The target is a DUF2508 domain-containing protein from Desulfofundulus.

Target sequence: MQAVAVTWDEVRAALEAVEAARQRLDYADHPDLVDAAVLEMGAAEKRLNYLLRVARQNGGMSRGKDLYCR

Starting minibinder: SSLEKRLKELEKLTDDPEIIKRGKKIIKKIYKNSKSEEEAEEAVMNFFDFIDVAQFSPRIAKKFLKNLKKIEKKAKNPEILEDMQLDILMN

This is the structural model for those sequences.
């Protein structure tokens, strides 16, 4: 069984999703849009936290098995 | 040198003078205290990725700025540095 690698690109995408939901909340001008944005933000925050917990469990972020910086 | 290259890269990554000032000290500590050049470069590249990601969120960027001195003090240990970076992102 292989631990799932977490990359900086995945964390960036998750953080961007949180910020996008926050902006939708800031500009929401109807109660249904407020409710939708809150749900979206909660879901995005859960995904971000999951990725970060996996990264910590793995001992850090991964650049992939076949890659290394010189 | 490899160190000088990374210090210049930091200046291209962000315009914030406090991040540049403290980030350079952090990078120097990473190179000084790492077991190998490969380990130092991996930790510095990871630090750069963290800075880039942190700038997407005003709340994360503010938290990063608040913790810069603490990060600098702990930067001699790459595992501690990475753990602090993850802590900053989790909030």
């Amino acid at each position: 069984m292989q631990a799932v690698a977490v990359t900086w690109d995945e964390v960036r995408a998750a953080l961007e999703a949180v910020e996008a939901a926050r902006q939708r909340l800031d500009y929401a001008d109807h109660p249904d849009l407020v409710d939708a944005a809150v749900l979206e933000m909660g879901a995005a925050e859960k995904r971000l936290n999951y990725l970060l917990r996996v990264a910590r469990q793995n001992g850090g972020m991964s650049r992939g098995k076949d890659l290394y910086c010189r | 040198s490899s160190l000088e290259k990374r210090l210049k890269e930091l200046e291209k990554l962000t315009d914030d003078p406090e991040i540049i000032k403290r980030g350079k000290k952090i990078i120097k500590k990473i190179y000084k205290n790492s077991k190998s050049e490969e380990e130092a470069e991996e930790a510095v590249m990871n630090f750069f990725d963290f800075i880039d990601v942190a700038q997407f969120s005003p709340r994360i960027a503010k938290k990063f700025l608040k913790n810069l001195k603490k990060i600098e003090k702990k930067a001699k240990n790459p595992e501690i540095l990475e753990d602090m970076q993850l802590d900053i992102l989790m909030n």

Every structure and binding outcome here was computed, and none was measured.

The first trial made the replacement Asn46Met in the binder's third helix. With it in place, the target was predicted to be engaged worse than by the starting design. Asn46 had rested against the target's Trp8 and hydrogen-bonded to it, whereas methionine lay against the target's Met61 and Arg63. Its side chain is a poor hydrogen-bonding partner, so losing the polar link to Trp8 was a plausible cause.

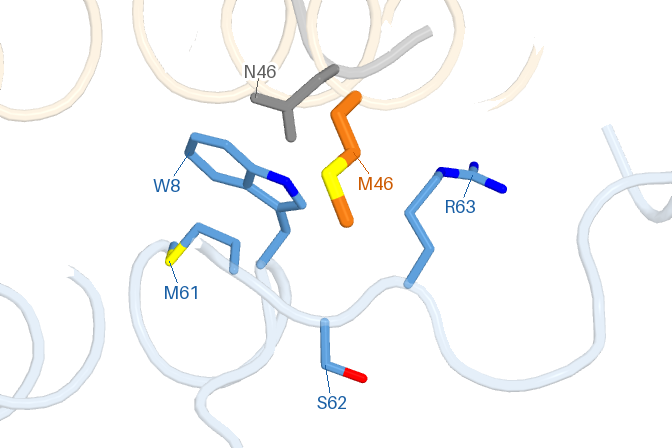
Asn46Met near the target's Trp8, Met61 and Arg63, with the old side chain gray, the new one orange and target residues blue. Each close-up shows one of several predicted models, with close polar atoms joined by dashes; the text follows the consensus of the predictions, so the two can differ.

Trial 2 combined Ser57Asn and Asp83Ser, and predicted binding deteriorated. Ser57, in a binder loop, had nestled against the target's Leu15 and Glu19 and hydrogen-bonded to the glutamate; asparagine only grazed them. In the fifth helix, Ser83 made a hydrogen bond to the target's Arg56 but could not keep the aspartate's salt bridge. Either change could have been responsible.

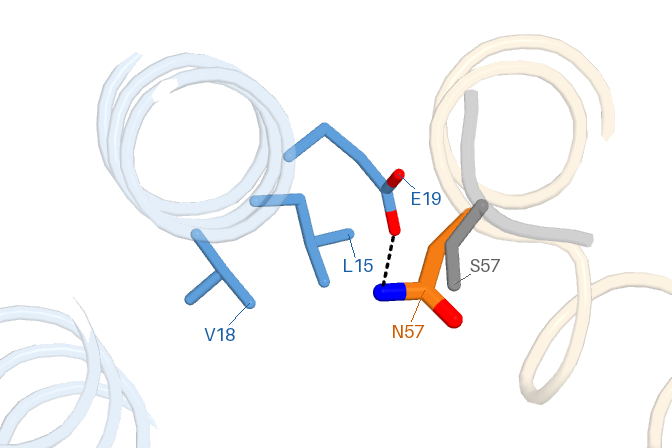
Ser57Asn beside the target's Leu15, Val18 and Glu19.

In trial 3, Phe56Met and Leu89Ile together severely compromised predicted affinity. The binder's Phe56 had lain against the target's Arg12 and Glu16, and Leu89 against its Trp8 and Leu52. Both positions stayed hydrophobic but changed shape, one losing its ring and the other branching closer to the backbone. No reliable complex emerged to show which mattered.

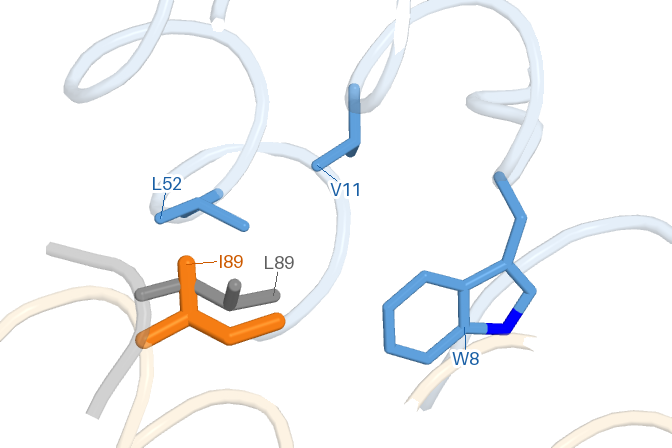
Leu89Ile with the target's Trp8, Val11 and Leu52.

The trial 4 variant, carrying Arg59Ala, Asp83Leu and Leu89Phe, was predicted to bind far worse. Alanine removed a positive charge from beside the target's Arg22, but leucine gave up the salt bridge to its Arg56, and phenylalanine may have been too bulky beside its Trp8 and Leu52. The binder could not be placed with confidence, so these remained guesses.

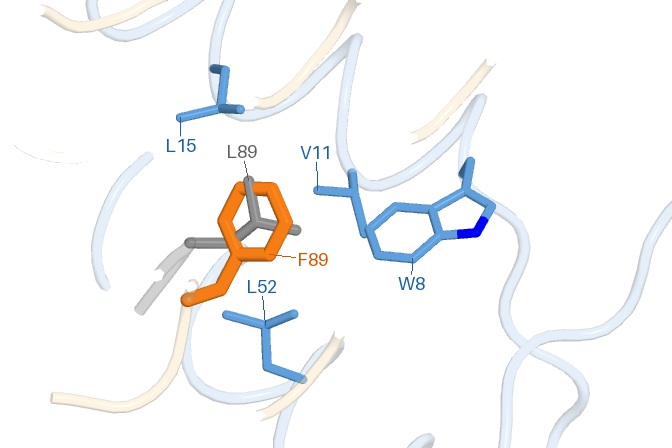
Leu89Phe among the target's Trp8, Val11, Leu15 and Leu52.

Trial 5 tested Glu82Asp, which I read as a non-event for predicted binding. The binder's Glu82 had touched the target's Gly60 and hydrogen-bonded to the backbone of Met61. The shorter aspartate only brushed Gly59 and Gly60 in that target loop, suggesting that the original hydrogen bond had been worth little.

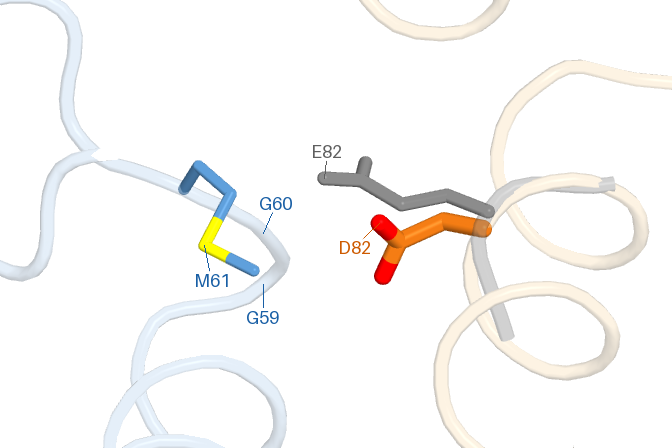
Glu82Asp next to the target's Gly59, Gly60 and Met61.

Ser57Lys, in trial 6, was expected to lower affinity sharply. On paper, lysine could have paired with the target's Glu19, yet no credible arrangement of the two proteins was found. Serine's snug fit against Leu15 and Glu19 may have left no room for a long chain, and the target's nearby Arg22 could have repelled the charge.

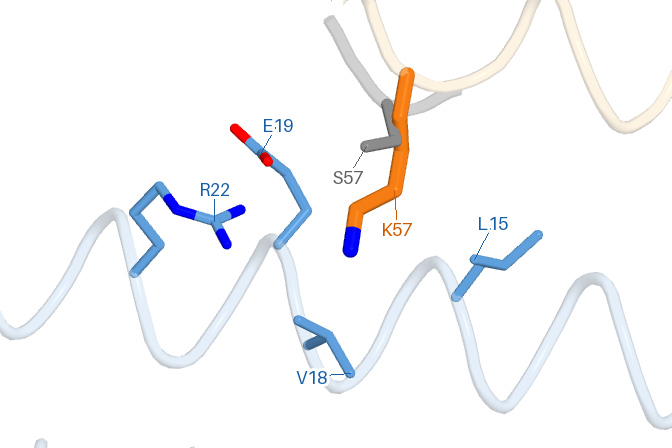
Ser57Lys with the target's Leu15, Val18, Glu19 and Arg22.

Trial 7 introduced Glu82Phe and Asn91His. With both in place, the target was predicted to be engaged better than by the starting design. Phe82 spread across the target's Ala55, Gly59, Gly60 and Met61, where glycines leave backbone exposed for a flat ring to cover. At the binder's tip, Asn91 had made no lasting contact, but histidine reached the target's Val18, Glu45 and Leu48 and formed a backbone hydrogen bond with Asn49. Either added patch could have helped, and both replacements went forward in what became the current lead.

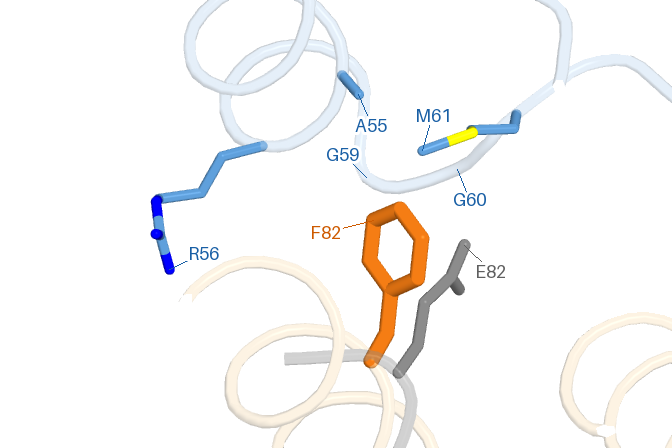
Glu82Phe beside the target's Ala55, Arg56, Gly59, Gly60 and Met61.

After Phe56Tyr, Arg59Glu and Phe82Tyr in trial 8, predicted binding deteriorated badly. The binder's Phe56, which in the current lead touched the target's Leu15, Glu16 and Glu19, gave way to a tyrosine that lay against Arg12 and Glu16 and hydrogen-bonded to the arginine. The binder's Glu59 formed a salt bridge with the target's Arg22, and Tyr82 hydrogen-bonded to the backbone of its Ala55 and Gly60.

These attractive-looking contacts did not explain the result. Perhaps the new polar groups cost more to strip of water than they repaid, or perhaps it mattered that binder positions 56 and 57 both lost touch with the target's Leu15.

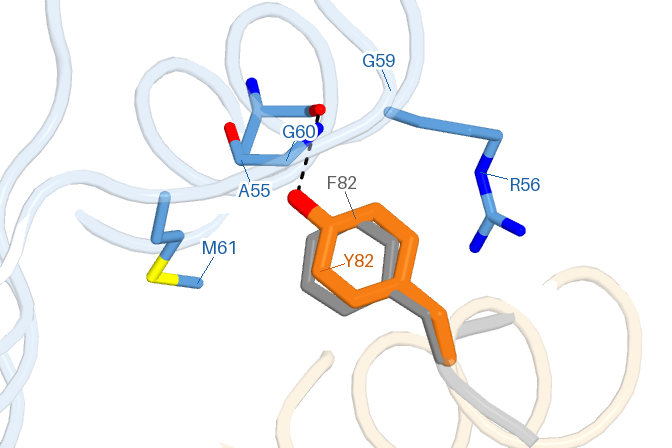
Phe82Tyr with the target's Ala55, Arg56, Gly59, Gly60 and Met61.

In trial 9, the combination of Leu13Ile, Phe56Leu and Asp83Asn boosted predicted affinity. Position 13, in the binder's first helix, had no stable target contact either way. Leu56 touched only the target's Leu15, a natural hydrophobic partner, and Asn83 replaced the salt bridge to its Arg56 with a hydrogen bond. The contacts offered no obvious reason for the gain, though they suggested that neither the ring at 56 nor the charge at 83 was essential. All three replacements entered the current lead.

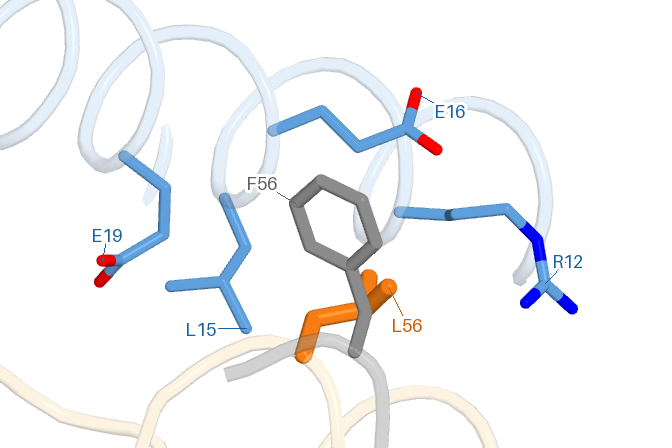
Phe56Leu near the target's Arg12, Leu15, Glu16 and Glu19.

The variant with Phe50Leu and Leu56Ala, trial 10, bound far worse in the prediction. The binder's Phe50 had leaned on the target's Trp8, which leucine hardly reached, and Ala56 touched Glu16 instead of Leu15. The binder's Met90 and His91 also lost contacts with the target's Leu48 and Asn49. New polar links to the target's Arg63 evidently did not compensate, and shrinking two hydrophobic side chains probably loosened the fit.

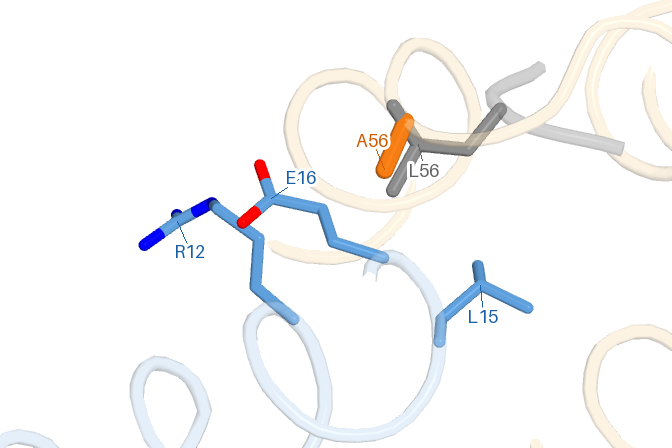
Leu56Ala with the target's Arg12, Leu15 and Glu16.

Trial 11 made Met90Leu near the binder's tail, and as I see it, predicted binding was essentially unmoved. Leucine sat against the target's Asn49 and Leu52 just as methionine had, so either hydrophobic chain seemed to serve. The current lead kept Met90.

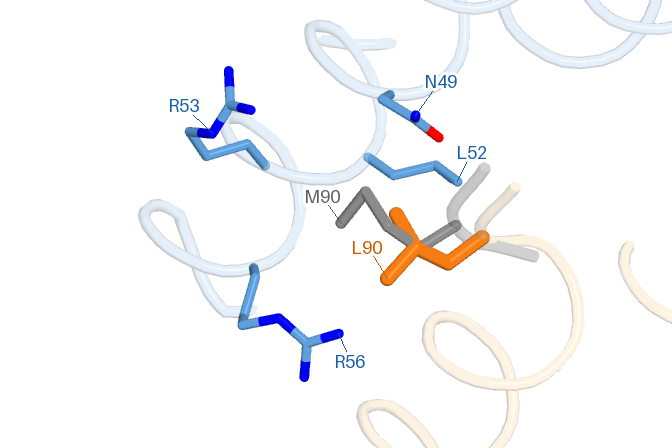
Met90Leu beside the target's Asn49, Leu52, Arg53 and Arg56.

Met45Leu and Leu86Ile, paired in trial 12, were expected to leave affinity intact. The binder's Leu45 still touched the target's Arg63 and added a backbone hydrogen bond to it. Ile86 stayed against the target's Arg56 while trading Ala55 for Leu52, and the binder's Asn83 lost its hydrogen bond to that arginine. The changes may have been minor or may have cancelled out, and neither was kept.

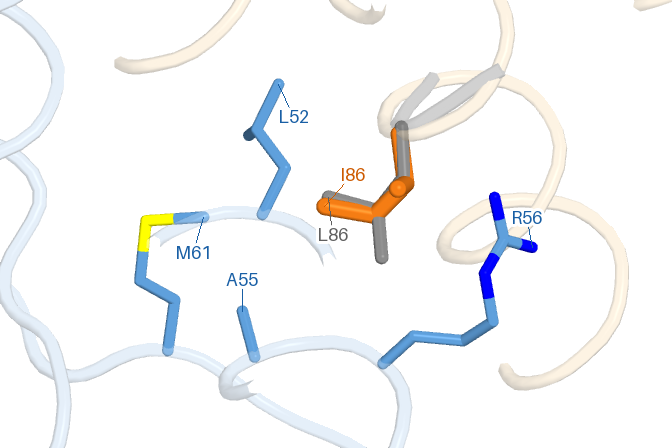
Leu86Ile among the target's Leu52, Ala55, Arg56 and Met61.

Trial 13 tried Asp52Asn in the binder's third helix. With this replacement, the target was predicted to be engaged far worse than by the current lead. Asp52 had only skimmed the target's Arg12, although the two had formed a salt bridge in the starting design. With asparagine, the binder shifted position and the new residue lay faintly against the target's Tyr68. Since the side chains are nearly the same shape, the negative charge had probably helped to orient the binder.

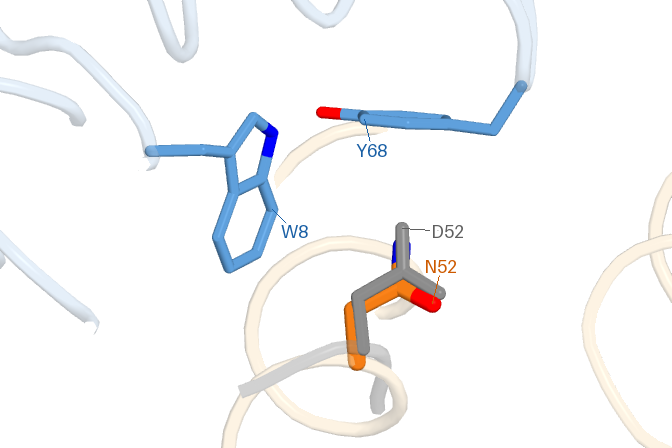
Asp52Asn with the target's Trp8 and Tyr68, the old binder laid onto the new pose.

Following Leu56Lys and Met90His in trial 14, computed binding deteriorated. The binder's Lys56 gave up contact with the target's Leu15 and put a positive charge near its Arg12, while neighbouring Ser57 lost its packing against Leu15 and Glu19. His90 hydrogen-bonded to the target's Asn49 but no longer covered Leu52. Repulsion and lost hydrophobic contact were both plausible causes.

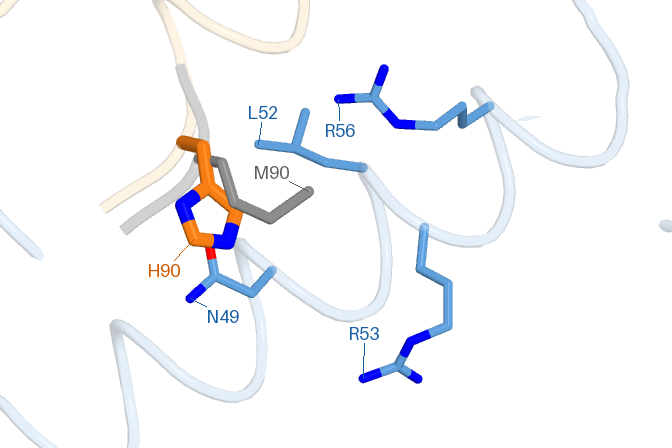
Met90His near the target's Asn49, Leu52, Arg53 and Arg56.

The Met84Leu replacement of trial 15 spared predicted affinity. Neither side chain at this position in the binder's fifth helix made persistent contact with the target. The binder's Leu56 picked up a contact with the target's Glu16, to no evident benefit, and the current lead stayed as it was.

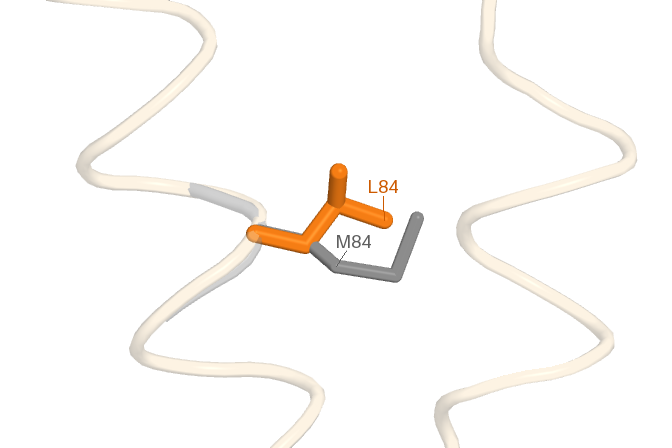
Met84Leu, with no target residue close enough to be drawn.

Trial 16 brought together Phe50Glu, Phe82Asn and Asn83Tyr, a variant predicted to bind far worse. It put polar side chains in place of the rings that had covered the target's Trp8 and its glycine loop, and a bulky one where asparagine had hydrogen-bonded to its Arg56. The lost hydrophobic cover was a likely factor, but there was no trustworthy complex to inspect.

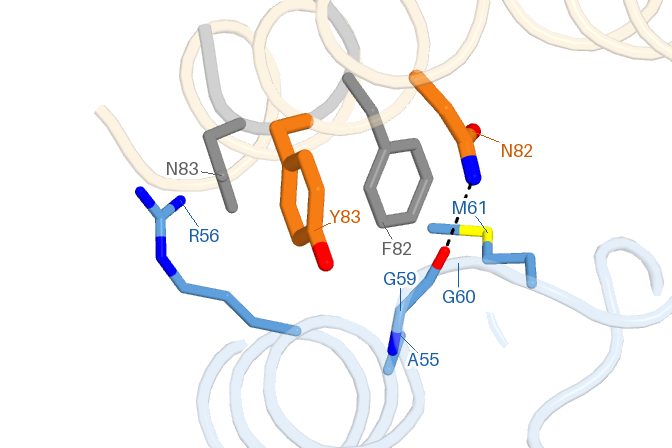
Phe82Asn and Asn83Tyr with the target's Ala55, Arg56, Gly59, Gly60 and Met61.

Trial 17 made Gln85Met, which I count as a gain for predicted binding. Neither residue touched the target consistently. Elsewhere, the binder's Leu56 exchanged the target's Leu15 for Glu16, and Met45 lost contact with the target's Arg63, none of which accounted for the improvement. Methionine may have steadied the binder's fifth helix, and it was carried forward.

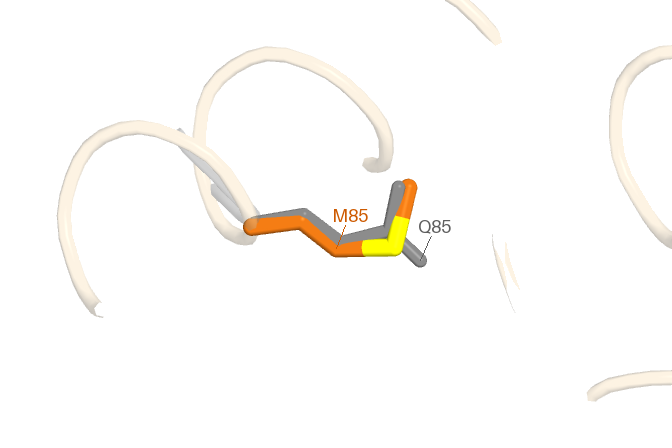
Gln85Met, with no target residue near enough to be shown.

That variant was the best design overall, carrying Leu13Ile, Phe56Leu, Glu82Phe, Asp83Asn, Gln85Met and Asn91His. It was predicted to bind far better than the starting design, with a confidently modelled interface.

Final sequence: SSLEKRLKELEKITDDPEIIKRGKKIIKKIYKNSKSEEEAEEAVMNFFDFIDVAQLSPRIAKKFLKNLKKIEKKAKNPEILFNMMLDILMH

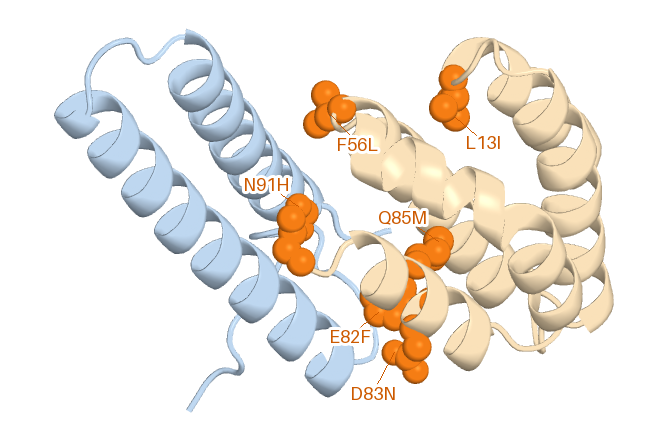
The final complex, with the target pale blue, the binder pale orange and side chains that differ from the start as orange spheres.

The predictions favored a binder that surrounded the target's Trp8 with hydrophobic side chains, here Phe50, Val53 and Leu89, and offered it a hydrogen bond from Asn46. Acidic binder residues suited the target's arginines: Asp49 paired with Arg63, Asp87 paired with Arg56, and Asp52 seemed to need its charge despite making little direct contact. Along the target's stretch from Arg12 to Glu19, the preferred pair was a medium-sized hydrophobic residue at binder position 56 and a small serine at 57.

At the binder's far end, the predictions favored phenylalanine at 82 over the target's glycine loop and histidine at 91 against its Glu45, Leu48 and Asn49, though these were only introduced together. Asparagine served at binder position 83 and methionine helped at 85, while 86 and 90 tolerated similar hydrophobic residues.

The clearest things to avoid, each predicted to weaken binding on its own, were methionine at binder position 46, asparagine at 52 and lysine at 57. Combined replacements also cautioned against removing the ring at 50, reshaping Leu89, putting a positive charge near the target's Arg12, or assuming that more hydrogen bonds and salt bridges would make a better design.